# Design review: a nanobody against an Ignisphaera aggregans DUF3194 domain protein

The nanobody covers one face of a target helix, a neighbouring strand and the loop between them. The helix mixes charged side chains with a small hydrophobic patch, while the strand offers its backbone for pairing with CDR3.

Target, the DUF3194 domain-containing protein: MKSGKTLNLDLNKIHVDDLAQLTHIIEDEIVKYLNEVLGPRLTDCNITIGAEIKGEELVISVDVEVKAYFTDNVSLEAMLDSALRRAFDVVERHLTRYRISSEHVADSSKSSNSNSR

Starting nanobody: EVQLVESGGGLVQAGGSLRLSCAASGFTVSSAWTYWYRQAPGKEREWVAAIDRDGSTDYADSVKGRFTISRDNSKNTVYLQMNSLKPEDTAVYYCNVMLRVFGSQYSSYWGQGTQVTVSS

Co-folded model of the target and the binder:
Amino acid sequence: MKSGKTLNLDLNKIHVDDLAQLTHIIEDEIVKYLNEVLGPRLTDCNITIGAEIKGEELVISVDVEVKAYFTDNVSLEAMLDSALRRAFDVVERHLTRYRISSEHVADSSKSSNSNSR
Amino acid sequence: EVQLVESGGGLVQAGGSLRLSCAASGFTVSSAWTYWYRQAPGKEREWVAAIDRDGSTDYADSVKGRFTISRDNSKNTVYLQMNSLKPEDTAVYYCNVMLRVFGSQYSSYWGQGTQVTVSS
Repeated sequence: MKSGKTLNLDLNKIHVDDLAQLTHIIEDEIVKYLNEVLGPRLTDCNITIGAEIKGEELVISVDVEVKAYFTDNVSLEAMLDSALRRAFDVVERHLTRYRISSEHVADSSKSSNSNSR
Repeated sequence: EVQLVESGGGLVQAGGSLRLSCAASGFTVSSAWTYWYRQAPGKEREWVAAIDRDGSTDYADSVKGRFTISRDNSKNTVYLQMNSLKPEDTAVYYCNVMLRVFGSQYSSYWGQGTQVTVSS
């Protein structure tokens, strides 16, 4: 079985309240990261997060727009990409509780088998 | 509208303590991410401490173990308890919040700052 293409989640364990919690976790991580990196430069951001179950997949979409006091040469695209990676890393750790019932084995295998995006 | 008023700054001798207050109006502090920043003369403004919406806290390495950020929801106020003060802590201290203002939009707001001077 290819672990890189298949997410071993029991979707029956994931309820609407859990989806809402995932969006809050993503939001918190993005806001924390943007404030950490931009600090006084950050004035506004627009964060749109969707989390839904489509068929046999959990789909998470994130769109972030940032307003900040700087004009050039700072790679805003790279910064936003880092914010998203950090947020999805946190989500991935949070999703381990919904893995199919092999969870009574040690949790150390999560990093080698978590290729879902 | 959204307002932040810092208070509690002053002159204190090294080793002393101060408690800063950030009184908020126009929003509920428990719905915002709140930060303390400071700016010493001739230096860039630097992050000091944070408290997020669920009450989790974090600190800059230079103040860990000496400073404590806290929140009193009944007074709509965030505090920074500063102990074991050093001359290097001399700065203007700013309260900053990040909060949802409409739909998916978040905005950053700053107070005007309060001066802390630590004499040796």

All structures and effects of sequence changes are computed, not measured. Numbering is sequential along each chain, rather than by an antibody scheme. Residues belong to the binder unless marked as the target's. Each step is compared with the working design, the best so far.

## Step 1: Met98 to Asn, Tyr106 to Leu

In CDR3, Met98 rests against target Val31, Leu42 and Cys45. Tyr106 hydrogen-bonds to target Glu27 and lies against that residue, Cys45 and Ile47.

The variant's predicted grip is far looser, and it is dropped. No reliable pose emerges. A polar amide and the loss of a ring may both suit this hydrophobic patch poorly.

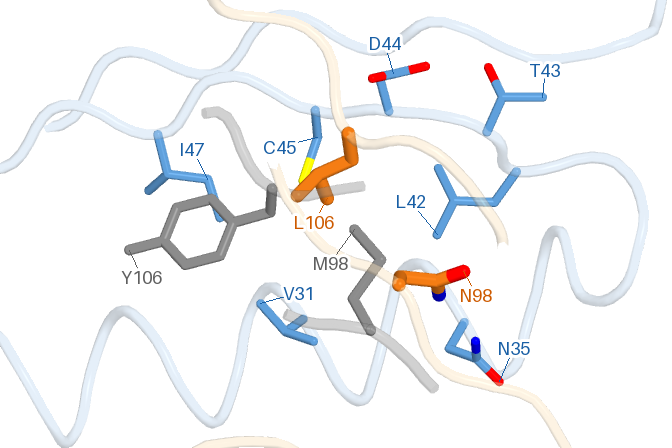
Met98 to Asn and Tyr106 to Leu, overlaid on the earlier pose near target Val31, Leu42, Cys45 and Ile47, with old side chains gray, new ones orange and target residues blue. Here and below, any dashes link polar atoms that lie close in one sampled model; the text counts only contacts that most of the models share.

## Step 2: Ser104 to Thr, Tyr106 to Phe

Ser104 in CDR3 hydrogen-bonds to target Asn46 and Thr48 and pairs its backbone with target Ile47. Tyr106 hydrogen-bonds to target Glu27.

Computationally, this binder fares much worse, so neither swap stays. Its placement is uncertain, leaving open whether the added methyl or the missing hydroxyl matters.

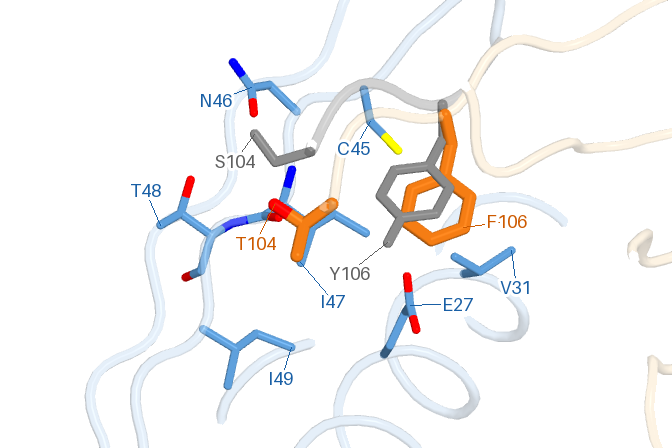
Ser104 to Thr and Tyr106 to Phe, overlaid on the earlier pose near target Glu27, Asn46, Ile47 and Thr48.

## Step 3: Trp33 to Tyr, Ser104 to Tyr

Trp33 in CDR1 covers target Glu27, Asp28 and Val31, hydrogen-bonding to Asp28. Ser104 sits against the target strand.

Predicted binding falls sharply, and the working design stands. There is no dependable pose. A ring at 104 might crowd the strand, but either swap could be responsible.

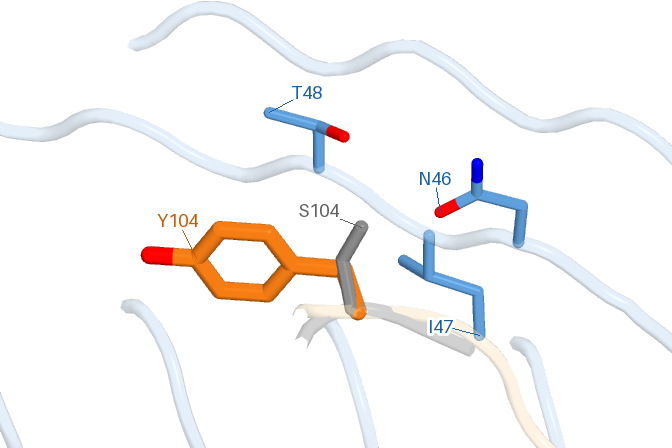
Ser104 to Tyr beside target Asn46, Ile47 and Thr48.

## Step 4: Tyr35 to Leu, Asn96 to Leu

Both residues meet target Asn35: Tyr35 in CDR1 leans on it, and Asn96 in CDR3 hydrogen-bonds to it.

The modelled grip is much looser, and the pair is discarded. The binder finds no convincing position, perhaps because leucines offer the target's amide no hydrogen bonds.

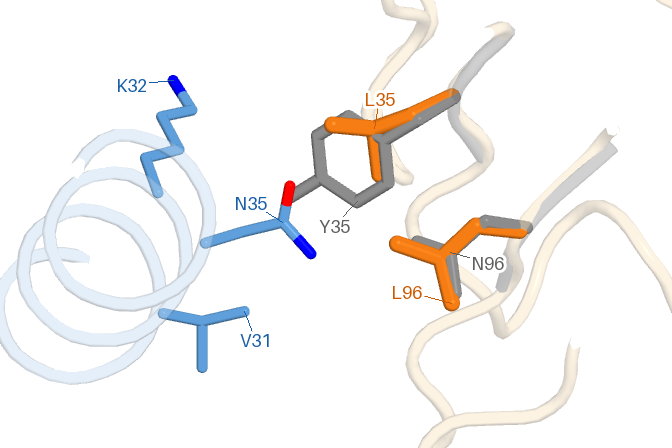
Tyr35 to Leu and Asn96 to Leu, overlaid on the earlier pose near target Val31, Lys32 and Asn35.

## Step 5: Tyr35 to Ile, Tyr106 to Trp

Tyr35 touches target Asn35, while Tyr106 bridges the target's helix and strand.

The computed comparison is strongly unfavorable, so both tyrosines remain. Without a trustworthy pose, lost contact at 35 and excess bulk at 106 are both plausible.

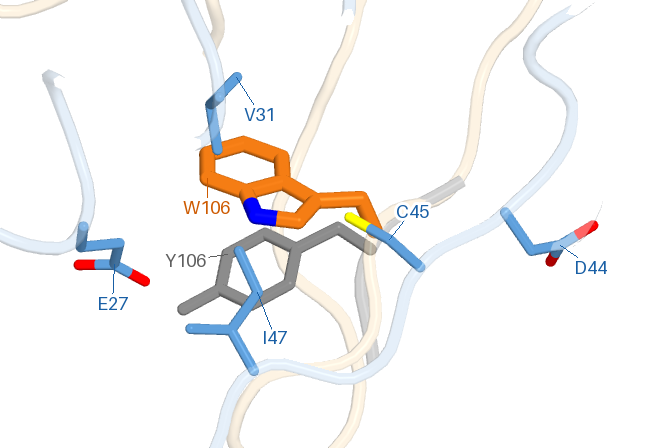
Tyr106 to Trp, overlaid on the earlier pose near target Glu27, Val31, Cys45 and Ile47.

## Step 6: Tyr106 to Phe, Ser107 to Lys

These CDR3 neighbours hydrogen-bond to target acids, Tyr106 to Glu27 and Ser107 to Asp44.

Predicted binding rises, and this becomes the working design. Phe106 loses the hydrogen bond but keeps the packing and the backbone pairing with target Cys45. Lys107 lies against target Asp44, and Met98 loses touch with target Cys45. The hydroxyl at 106 seems dispensable, casting suspicion on Thr104 in step 2.

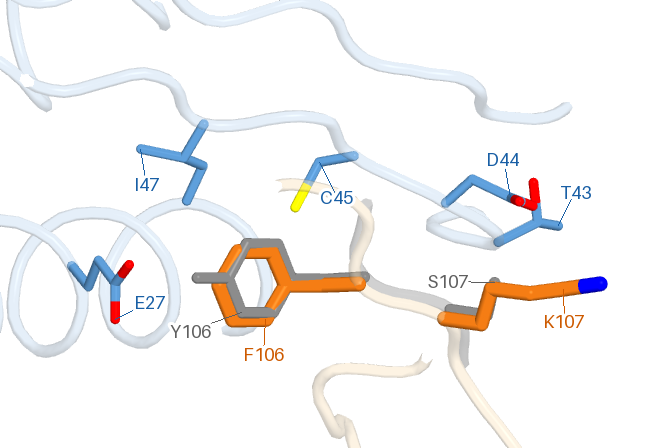
Tyr106 to Phe and Ser107 to Lys beside target Glu27, Asp44, Cys45 and Ile47.

## Step 7: Trp33 to Ala

Trp33 now covers target Asp28 and Val31 and hydrogen-bonds to Asp28.

The predicted grip is looser, so Trp33 stays. Alanine makes no lasting contact, and Arg53 loses its salt bridge to target Glu27. A methyl is probably too short to reach the helix.

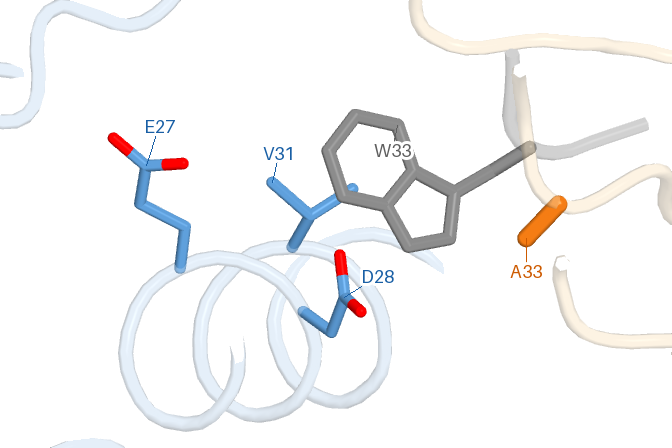
Trp33 to Ala beside target Glu27, Asp28 and Val31.

## Step 8: Arg53 to His

Arg53 in CDR2 forms salt bridges with target Glu27 and Asp28.

Computationally, the variant binds far less favorably and is set aside. No credible pose remains. Shorter and mostly neutral, histidine probably cannot serve both acids.

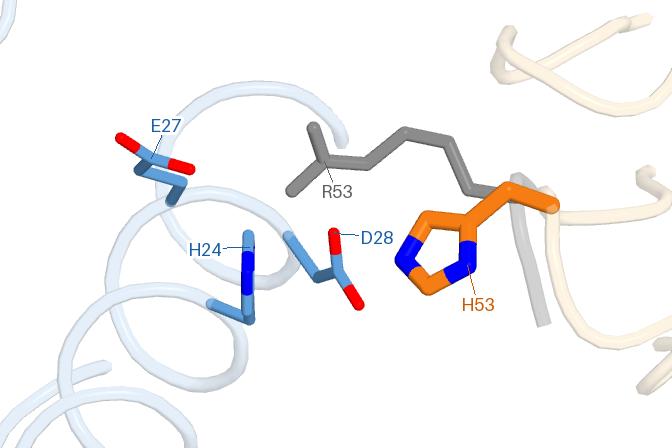
Arg53 to His beside target His24, Glu27 and Asp28.

## Step 9: Trp33 to Tyr

Trp33 supplies a hydrogen bond to target Asp28 and packing against it and target Val31.

Predicted binding improves, and Tyr33 joins the working design. It keeps those contacts, while Met98 gains one with target Asp44. The contacts do not clearly explain the gain, but the result points to Tyr104 as the likelier problem in step 3.

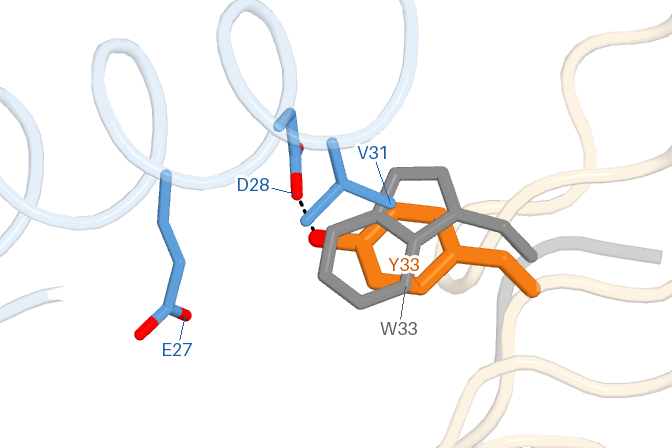
Trp33 to Tyr beside target Glu27, Asp28 and Val31.

## Step 10: Ser104 to Gly, Gln105 to Arg

In CDR3, Ser104 hydrogen-bonds to target Asn46, while Gln105 touches that residue and hydrogen-bonds to target Asp44.

The modelled grip is tighter, and both swaps carry forward. Gly104 keeps the backbone pairing with target Ile47. Arg105 forms a salt bridge with target Asp44 and a backbone hydrogen bond to target Asn46, despite approaching the like charge of target Lys67. Tyr33 also reaches the backbone of target Asp28. The salt bridge may help, though neither swap is tested alone.

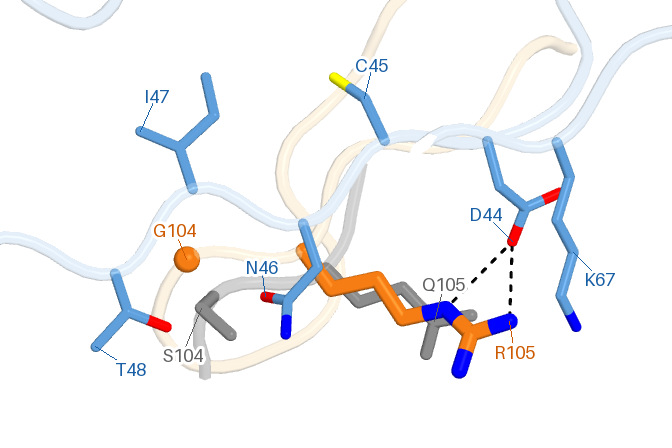
Ser104 to Gly and Gln105 to Arg beside target Asp44, Asn46, Ile47 and Lys67.

## Step 11: Tyr33 to Trp, Lys107 to Ser

Tyr33 hydrogen-bonds to the side chain and backbone of target Asp28. Lys107 rests on target Asp44.

Computed binding is comparable, and the working design is unchanged. Trp33 hydrogen-bonds to target Asp28 and adds contact with target Glu27, while Ser107 hydrogen-bonds to target Asp44. In this background, either ring appears adequate at 33.

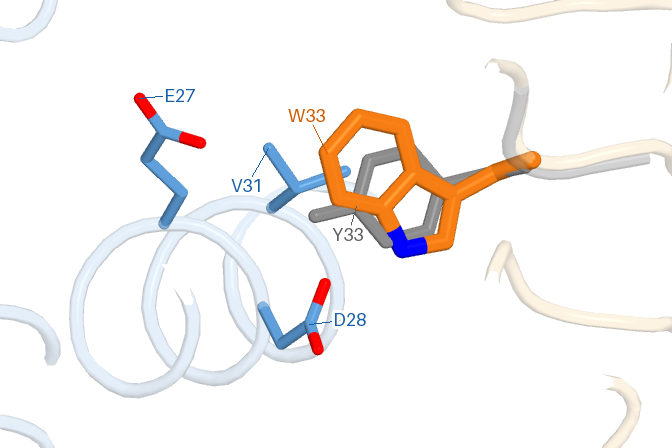
Tyr33 to Trp beside target Glu27, Asp28 and Val31.

## Step 12: Tyr33 to Leu, Phe106 to His

Tyr33 bonds to target Asp28, and Phe106 lies against target Glu27, Cys45 and Ile47.

Predicted binding drops steeply, and neither swap is kept. Leu33 still packs but loses the hydrogen bonds. His106 gains one to target Glu27 and touches target Val31, but leaves target Ile47. Either loss could matter.

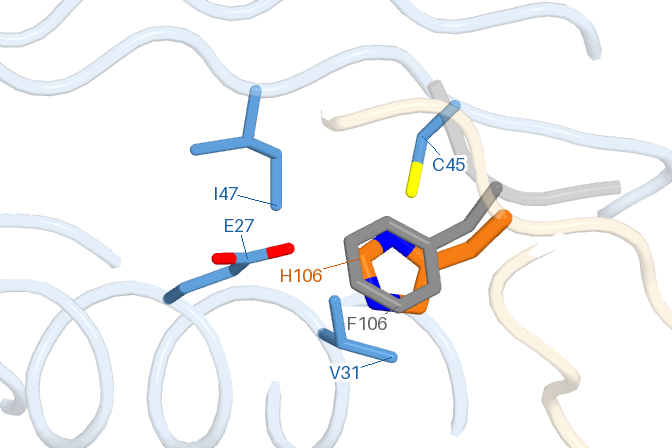
Phe106 to His beside target Glu27, Val31, Cys45 and Ile47.

## Step 13: Tyr33 to Phe, Phe106 to Ile

Again the old residues are those bonding to target Asp28 and covering target Ile47.

The predicted grip is far looser, so the working design holds. Phe33 packs without hydrogen bonds, and Ile106 misses target Ile47. The backbone bonds from Gly104 and Arg105 also vanish, suggesting that CDR3 pairs less well with the strand.

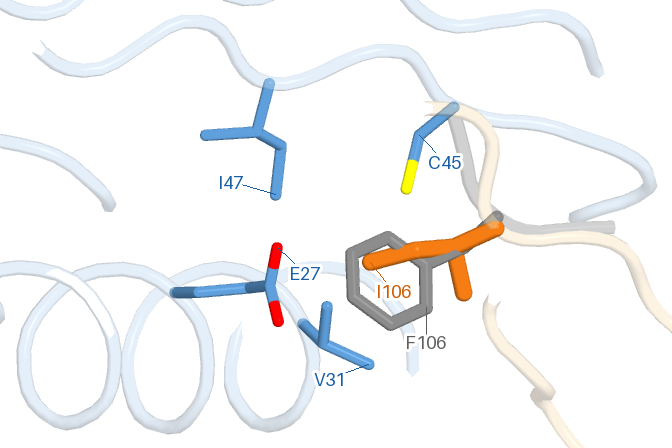
Phe106 to Ile beside target Glu27, Val31, Cys45 and Ile47.

## Step 14: Lys107 to Ser

Lys107 touches target Asp44 without forming a salt bridge.

Computationally, the variant binds about as well, and Lys107 remains. Serine hydrogen-bonds to the same acid. Charge here seems unnecessary, hinting that Phe106 drove the gain in step 6, although the background has since changed.

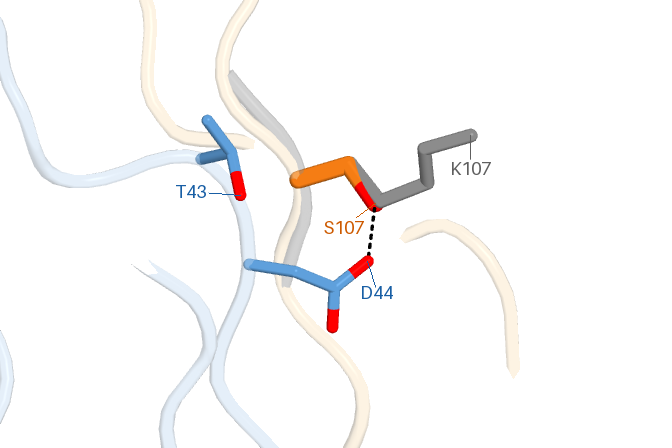
Lys107 to Ser beside target Thr43 and Asp44.

## Step 15: Arg53 to Lys, Asp54 to His

Both CDR2 residues hydrogen-bond to target His24. Arg53 also bridges target Glu27 and Asp28, while Asp54 sits near the like charge of that aspartate.

Predicted binding declines heavily, and the pair is dropped. Lys53 and His54 bond only to target Asp28, abandoning target His24 and Glu27. Charge alone may not replace arginine's broad hydrogen-bonding group, though His54 could share the blame.

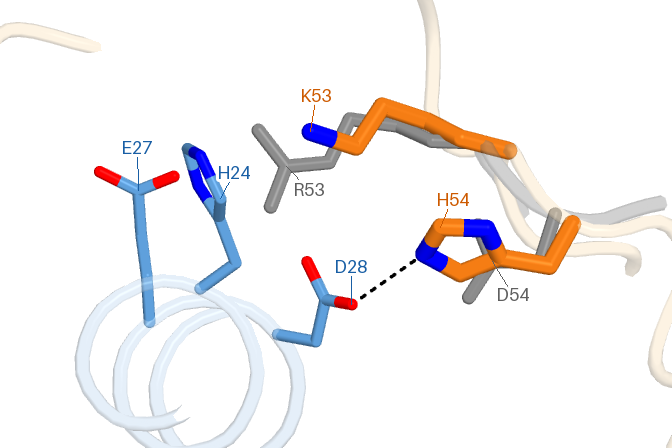
Arg53 to Lys and Asp54 to His beside target His24, Glu27 and Asp28.

## Step 16: Asp52 to Ala, Ser108 to Ile

Asp52 in CDR2 forms a salt bridge with target Lys32. Ser108 in CDR3 pairs its backbone with target Thr43.

The modelled grip is much looser, and both originals stay. Ala52 has no persistent contact. Ile108 touches target Leu42, Thr43 and Asp44 but loses the backbone bond. The added packing apparently cannot offset the lost polar contacts.

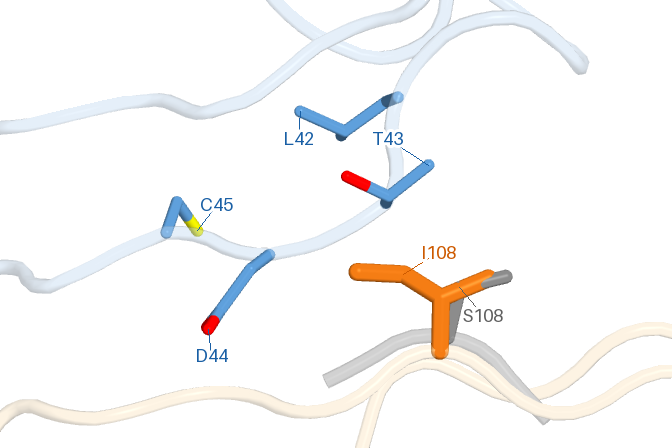
Ser108 to Ile beside target Leu42, Thr43, Asp44 and Cys45.

## The final design and what this target wants

The best design comes from step 10, carrying Tyr33, Gly104, Arg105, Phe106 and Lys107. It is predicted to bind far better than the start, with a confidently modelled interface.

Final nanobody: EVQLVESGGGLVQAGGSLRLSCAASGFTVSSAYTYWYRQAPGKEREWVAAIDRDGSTDYADSVKGRFTISRDNSKNTVYLQMNSLKPEDTAVYYCNVMLRVFGGRFKSYWGQGTQVTVSS

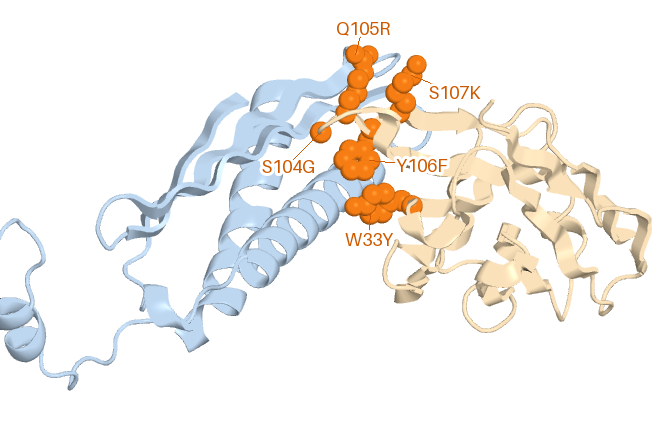
The final complex, with the target pale blue, the binder pale orange and the changed side chains as orange spheres.

On the helix, the predictions favor Arg53 against target His24, Glu27 and Asp28, and a ring that can donate a hydrogen bond at 33, either Tyr or Trp. Avoid His53 and Ala33, each unfavorable alone. Asp52 supplies the partner for target Lys32.

Along the strand, they favor preserving backbone pairing at 104, 106 and 108, with a small residue at 104, Arg105 facing target Asp44 and Phe106 reaching target Ile47. Position 107 accepts Lys or Ser. Met98 covers target Val31 and Leu42, Tyr35 meets target Asn35, and the untested framework residues Tyr37, Arg45 and Trp110 surround target Pro40.

Evidence from paired swaps is less certain, but it argues against larger residues at 104, against Leu, Ile, His or Trp at 106, and against trading hydrogen bonds or salt bridges for hydrophobic contact alone at 33, 52, 96 and 108.